The starting design is a 67-residue minibinder against 1,4-dihydroxy-2-naphthoyl-CoA hydrolase from Alphaproteobacteria. Every structure and outcome here reflects a computed view of the interface, not a laboratory measurement.

Target sequence: MTGFLAFKSVVDPSDCDFLGHMNVSKYFSACSDAVFALQAAMGLTAEDMRSGRRLSFAVVHAESDFLAEVSAGEAIHMESEVTAIGEKSMTFRHALKRSFDDKIVFCTVFKCVLLDLTARRAAVIPKDIVNSAKAWLAKE

Starting binder: MEEEFEFEIEVSSAPGILFRFYKKSDGNKYKLKATLIDFEDIDDDNFEAVANFQSYMEEAIEQVFLQ

Predicted complex (target, then binder):
């Protein structure tokens, strides 16, 4: 039912324009944070990427909806889920929500390919990662 | 229902990659659709483009919304 809670935060004035609204480009930065958090939850930690298996997901297709503004001082959170698991790819959905009323202000679907950072090519997703990702599979 | 307005931009960091923005019917919202053309066959020639695609998307969004 509930997806992965990637983070909770408060909109920082430094991420806002002079009217106090969070810059739209910062919604994507928040998605990067969510991707790393979800990767770590599945077993692709920063250490594993740096010196272990050296695998990382990279976005190759995006469909993003920019739905509403949020202002400095508002509480927000990111919910993420896995919507598809392929041999070398995984599709994620990320929803940035206003925490007060859970209204979605930004939503994106990312189709990602798993990169082998050493071989510099696409990699088959290891079984342990596939199994861990199933905990976050969207139902519907 | 699809968006009422559609345009494409190209960012200097990634010549040849086109980012499509669709303005939703209420006039206040946008949808971005972006696909990296060669993502199925990753090799030394396109690896950097794949690894940086999200950064290119962020650059495109900035060009559209920070104009």
């Amino acid at each position: 039912m509930t997806g992965f809670l990637a983070f909770k935060s408060v909109v920082d004035p430094s991420d806002c324009d002079f009217l106090g609204h969070m810059n739209v480009s910062k919604y994507f930065s928040a998605c990067s944070d969510a991707v790393f958090a979800l990767q770590a939850a599945m077993g692709l930690t920063a250490e594993d990427m740096r010196s272990g298996r050296r695998l990382s997901f990279a976005v190759v297709h995006a469909e993003s909806d920019f739905l509403a503004e949020v202002s400095a001082g508002e509480a927000i959170h990111m919910e993420s889920e896995v919507t598809a698991i392929g041999e070398k790819s995984m599709t994620f959905r990320h929803a940035l929500k206003r925490s007060f009323d859970d209204k979605i202000v930004f939503c994106t679907v990312f189709k990602c390919v798993l990169l082998d950072l050493t071989a510099r090519r696409a990699a088959v997703i290891p079984k342990d990662i596939v199994n861990s990702a199933k905990a976050w599979l969207a139902k519907e | 229902m699809e968006e009422e307005f559609e345009f494409e931009i190209e960012v200097s960091s990634a010549p040849g990659i086109l980012f499509r923005f669709y303005k939703k019917s209420d006039g206040n919202k946008y949808k971005l659709k972006a696909t990296l053309i060669d993502f199925e066959d990753i090799d030394d020639d396109n690896f950097e483009a794949v690894a940086n695609f999200q950064s290119y998307m962020e650059e495109a969004i900035e060009q559209v919304f920070l104009q």

The binder's third strand pairs through backbone hydrogen bonds with the target strand running from Val60 to Phe66. Beside it, the binder's helix covers target Val24, Phe28, Val59 and Val60, while the start of that helix and the preceding loop reach target Leu115, Arg120 and Arg121. Each new design is made from the best design so far.

The first design carries L32H and K33M in the pairing strand, where Leu32 touches target Phe28 and Lys33 rests on target Glu63. The predicted interaction keeps the strength of the starting design. His32 retains the Phe28 contact and adds a hydrogen bond to target Ser64, and Met33 also reaches target His61. Contacts lost elsewhere may offset these gains, and neither change is kept.

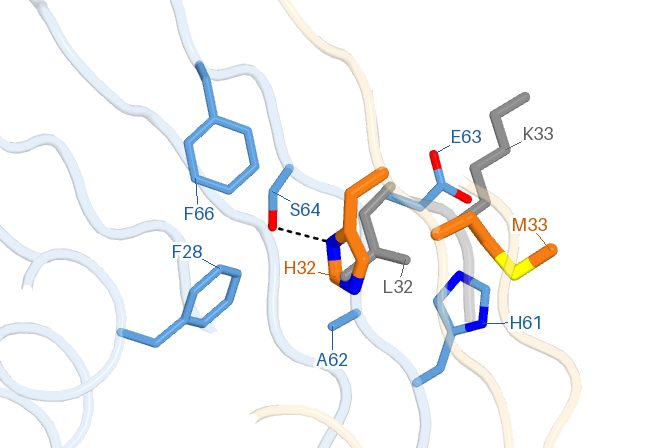
L32H and K33M near target Phe28, His61, Glu63 and Ser64, with old side chains gray, new ones orange and target residues blue. Only one of the repeated predictions is pictured each time, with dashes for its possible hydrogen bonds; only those that persist from model to model count as bonds in the text.

D44E lengthens a loop residue that forms a salt bridge with target Arg120, and F47Y adds a hydroxyl to a helix residue lying on target Leu115, Leu117 and Arg120. In the model, this binder performs like the starting design. The salt bridge survives, and Tyr47 loses only Leu117, so these conservative changes seem to preserve what matters.

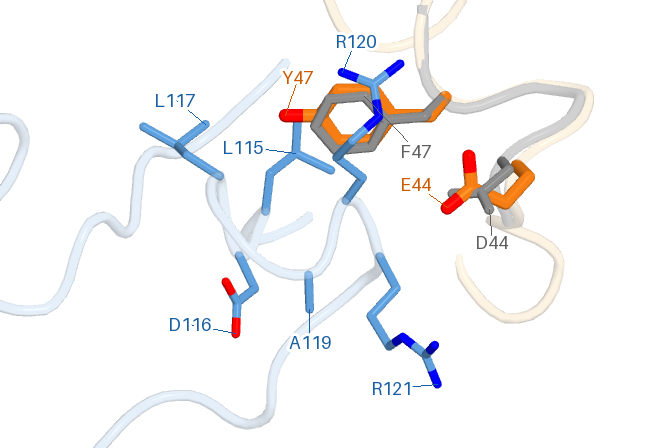
F47Y and D44E beside target Leu115, Leu117 and Arg120.

Another design pairs D44E with E62D, shortening a helix residue that touches target Ser25. Predicted binding stays put. Glu44 lies against target Arg120 and keeps the salt bridge, while Asp62 hydrogen bonds to Ser25. Either acid appears to serve at both positions, and the starting design remains in place.

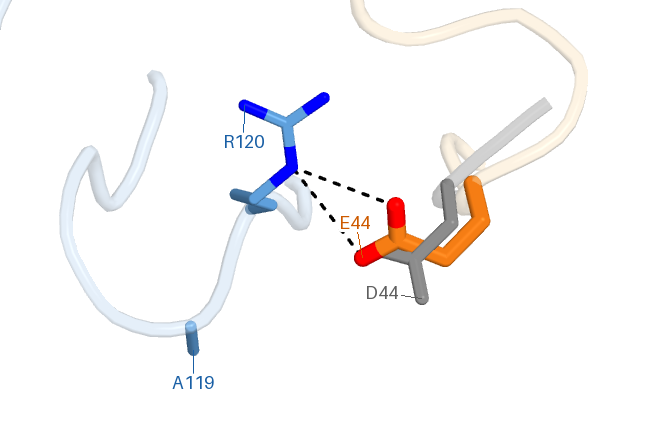
D44E beside target Ala119 and Arg120.

K31R changes a strand lysine that forms a salt bridge with target Asp65. The modelled interaction gains strength over the starting design. Arg31 keeps the bridge, and binder Tyr30 now settles against target Phe66. Arginine's broad, flat charged group may hold the carboxylate better and steady this end of the strand. K31R is carried forward.

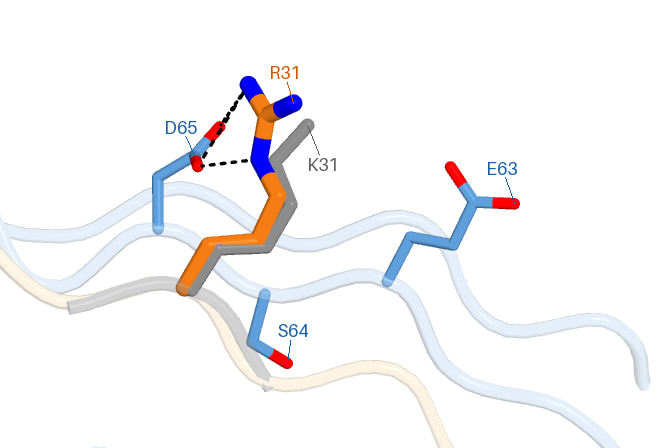
K31R opposite target Glu63, Ser64 and Asp65.

R31A takes that arginine away from target Asp65, while E62I replaces the glutamate on target Ser25. This binder is predicted to underperform the best design so far. Ile62 still meets Ser25, but Ala31 only grazes target Ser64 and Asp65. The missing salt bridge is the likely cost, although neither change is tested alone.

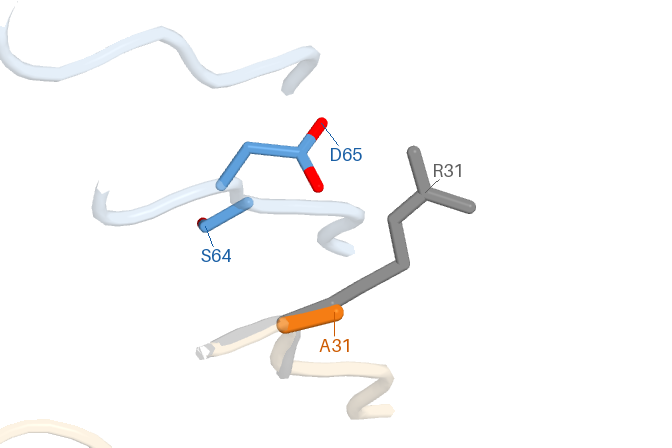
R31A opposite target Ser64 and Asp65.

F53R puts arginine in place of a helix phenylalanine resting on target Val60. Computed binding goes down sharply. No reliable placement emerges for Arg53, so its contacts are unknown. A charge is probably a poor substitute for an aromatic ring against this nonpolar patch.

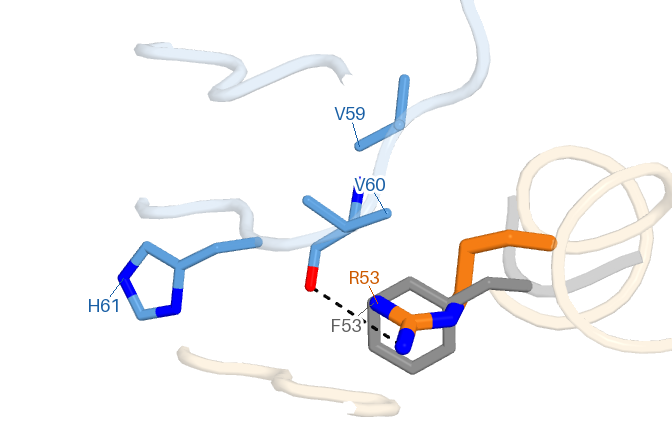
F53R near target Val59, Val60 and His61.

E58A trims a helix glutamate lying against target Phe28. The predicted interaction is about as strong as that of the best design so far. Alanine still touches the ring, which suggests that the contact needs only the carbon nearest the backbone and gains little from the acid. The change is not kept.

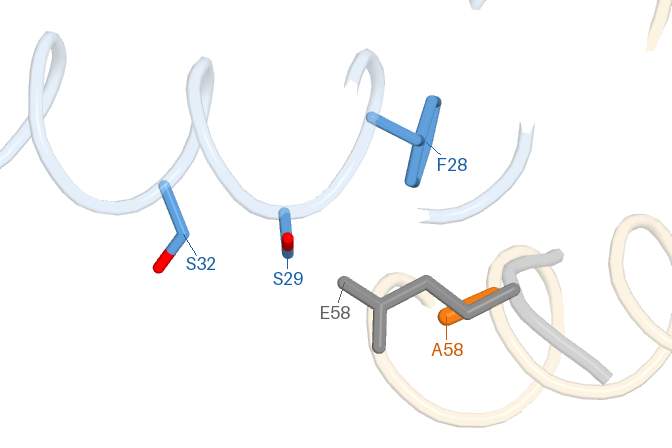
E58A near target Phe28, Ser29 and Ser32.

The next design combines E58A with I61S, at a helix position touching target Val24, Ser25, Phe28 and Phe66. As modelled, it performs like the best design so far. Ala58 stays on Phe28, and Ser61 keeps only Val24 and Phe28. New contacts from binder Phe53 and Gln54 to target Val59 may compensate. Neither change is adopted.

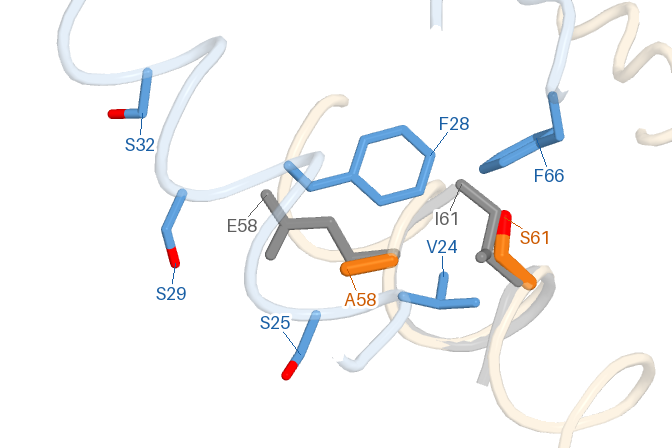
I61S and E58A facing target Val24, Ser25, Phe28 and Phe66.

R31Y replaces the arginine paired with target Asp65, and F53V shrinks the side chain on target Val60. Expected binding drops steeply. Tyr31 touches Asp65 without a salt bridge, and Val53 scarcely reaches target Val59. Both losses could contribute, and nonpolar character alone may not be enough at binder position 53.

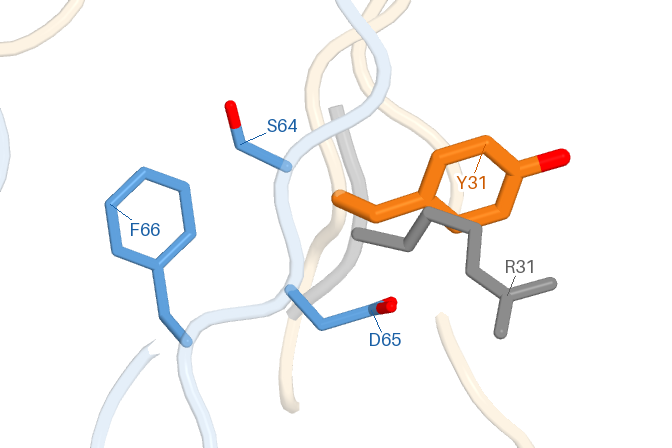
R31Y beside target Ser64, Asp65 and Phe66.

L36Y alters a strand residue whose backbone bonds to target Val60, and I42L reshapes a loop residue touching target Val113 and Arg121. The predicted interaction loses strength. Tyr36 preserves the backbone bond, but Leu42 trades its partners for target Ala122, and binder Asp44 loses a salt bridge to Arg121. The loop may sit less well, though the tyrosine could share the blame.

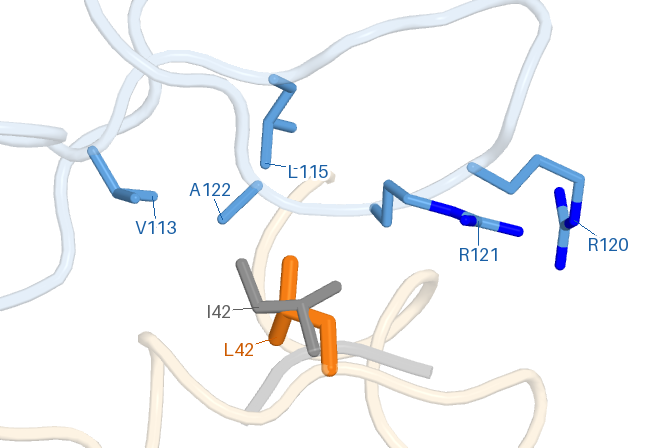
I42L among target Val113, Leu115, Arg121 and Ala122.

Y30F removes the hydroxyl from the strand residue on target Phe66, while M57F puts a ring where the helix meets target Phe28, Val59 and Ala62. The modelled binder underperforms the best design so far. Phe30 adds target Val24, but Phe57 loses Val59, and binder Ile61 and Phe65 leave Phe66. A rigid ring replacing flexible methionine may disturb how the helix lies.

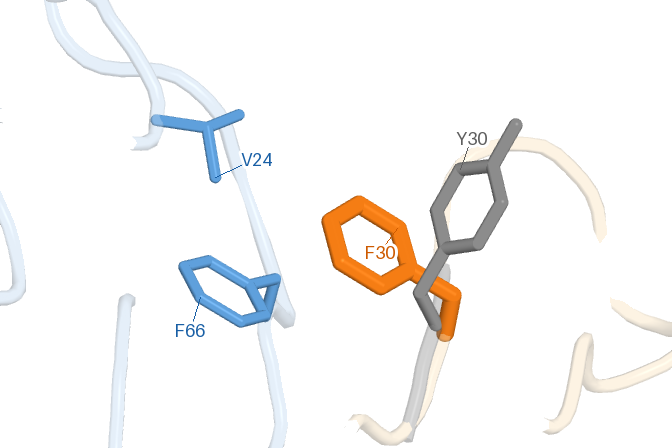
Y30F beside target Val24 and Phe66.

K33F and A34N change the middle of the pairing strand, where Lys33 touches target Glu63 and the Ala34 backbone bonds to target His61 and Ala62. Predicted binding falls a long way. Those bonds persist and Phe33 adds a His61 contact, yet binder Met57 loses target Val59 and Ala62. The larger, polar asparagine may crowd the neighboring helix.

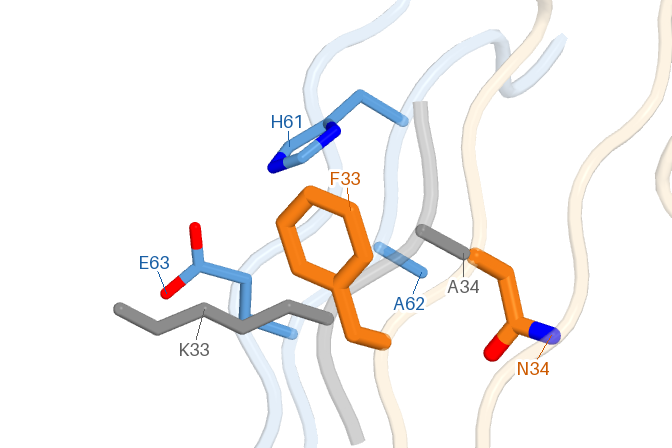
A34N and K33F along target His61, Ala62 and Glu63.

A34L enlarges the same alanine, and F47L removes the ring spanning target Leu115, Leu117 and Arg120. The computed interaction is far weaker than that of the best design so far. Leu34 keeps the backbone bonds, Leu47 no longer reaches Leu117, and binder Met57 again leaves target Val59. Crowding on the strand and thinner coverage by the helix are both plausible causes.

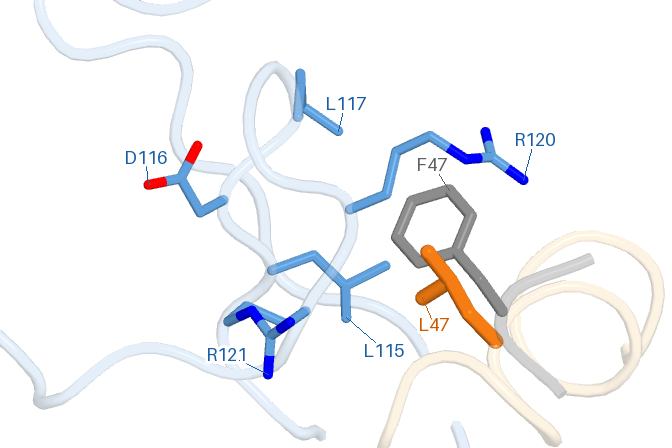
F47L against target Leu115, Leu117 and Arg120.

Y30M replaces the ring on target Phe66, and A34S adds a hydroxyl to the alanine opposite target Ala62. The binder is expected to underperform the best design so far. Both new residues keep their predecessors' contacts, so these do not explain the result. The cost may lie in the binder's helix, which loses contacts with target Phe28, Val59 and Phe66.

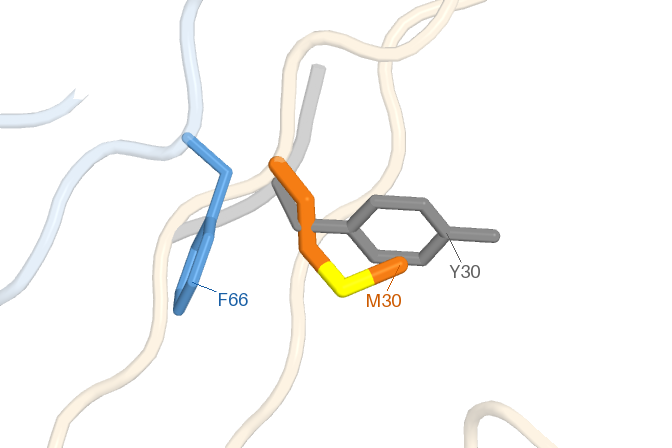
Y30M beside target Phe66.

A34I puts a branched side chain opposite target Ala62, and T35Q replaces the adjacent threonine, which hydrogen bonds to target His61. Modelled binding goes down. Both positions lose their hydrogen bonds to His61, though Gln35 still touches it, and binder Leu36 loses its backbone bond to target Val60. This end of the strand pairing seems to loosen.

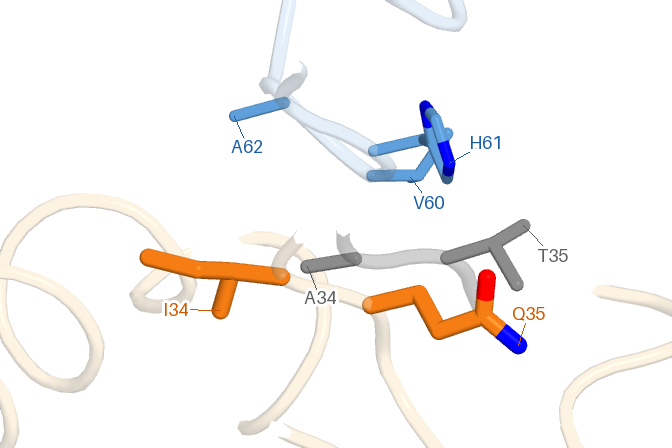
A34I and T35Q along target Val60, His61 and Ala62.

L32K places a charge at the strand position that touches target Phe28 and pairs with target Ser64. The predicted interaction loses a great deal of strength. The model cannot place Lys32 with confidence. Since histidine is tolerated here alongside K33M, the likely problem is burying a full charge, more than polarity itself.

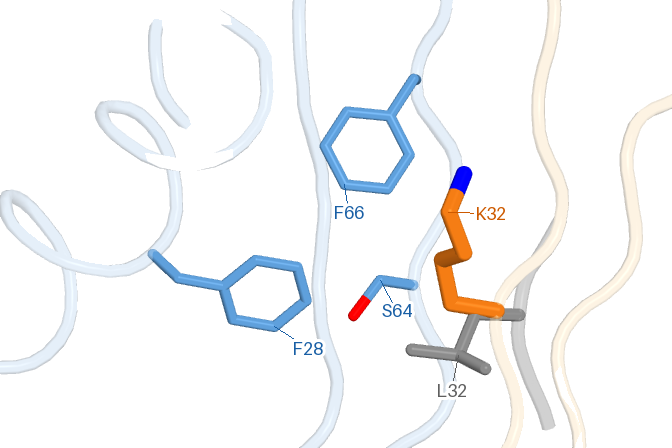
L32K near target Phe28, Ser64 and Phe66.

K33T shortens the strand residue on target Glu63, and I42V trims the loop residue on target Val113 and Arg121. This binder is predicted to outperform the best design so far. Thr33 keeps Glu63, Val42 sits against target Leu115, Arg121 and Ala122, and binder Phe53 and Met57 gain target Val59 and Phe110, respectively. Threonine's preference for strands and a snugger loop could each help, but their effects cannot be separated. Both changes are kept.

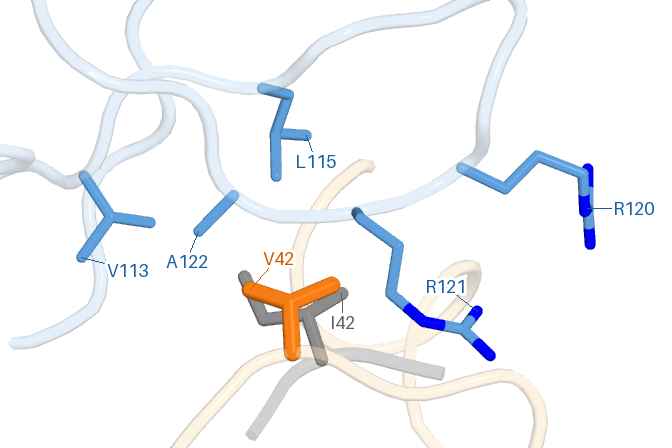
I42V among target Val113, Leu115, Arg121 and Ala122.

The best design overall carries K31R, K33T and I42V. It is predicted to bind far better than the starting design, with a confidently modelled interface in which Arg31 forms salt bridges with both target Glu63 and Asp65.

Final binder: MEEEFEFEIEVSSAPGILFRFYKKSDGNKYRLTATLIDFEDVDDDNFEAVANFQSYMEEAIEQVFLQ

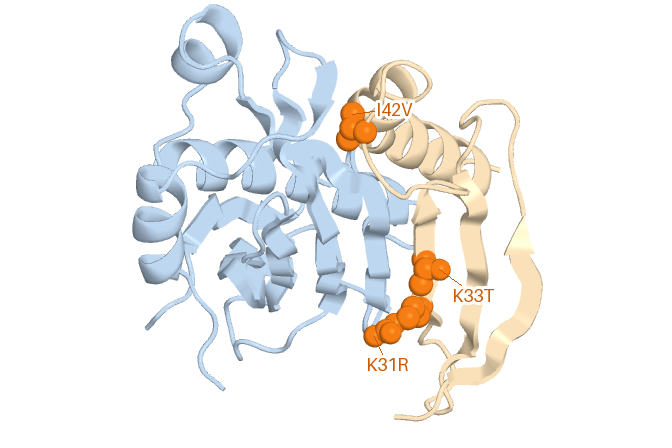
The final complex, with the target pale blue, the binder pale orange and the side chains changed by K31R, K33T and I42V as orange spheres.

Against this target, the predictions favor a binder strand paired along target Val60 to Phe66, with a helix covering the adjacent nonpolar surface. On the binder's strand, they favor arginine at position 31 facing the target's acids, an uncharged residue at 32 and alanine at 34. Every design with a larger residue at 34 fares worse, although each also carries a second change. Threonine at 33 and valine at loop position 42 are favored as a pair.

On the binder's helix, the predictions favor phenylalanine at 53 against the target's valines and, less certainly, an aromatic ring at 47 and flexible methionine at 57. Binder positions 58, 61 and 62 accept the smaller side chains tried. The main things to avoid are a positive charge at binder position 32 or 53, added bulk at 34, and loss of the salt bridge to target Asp65.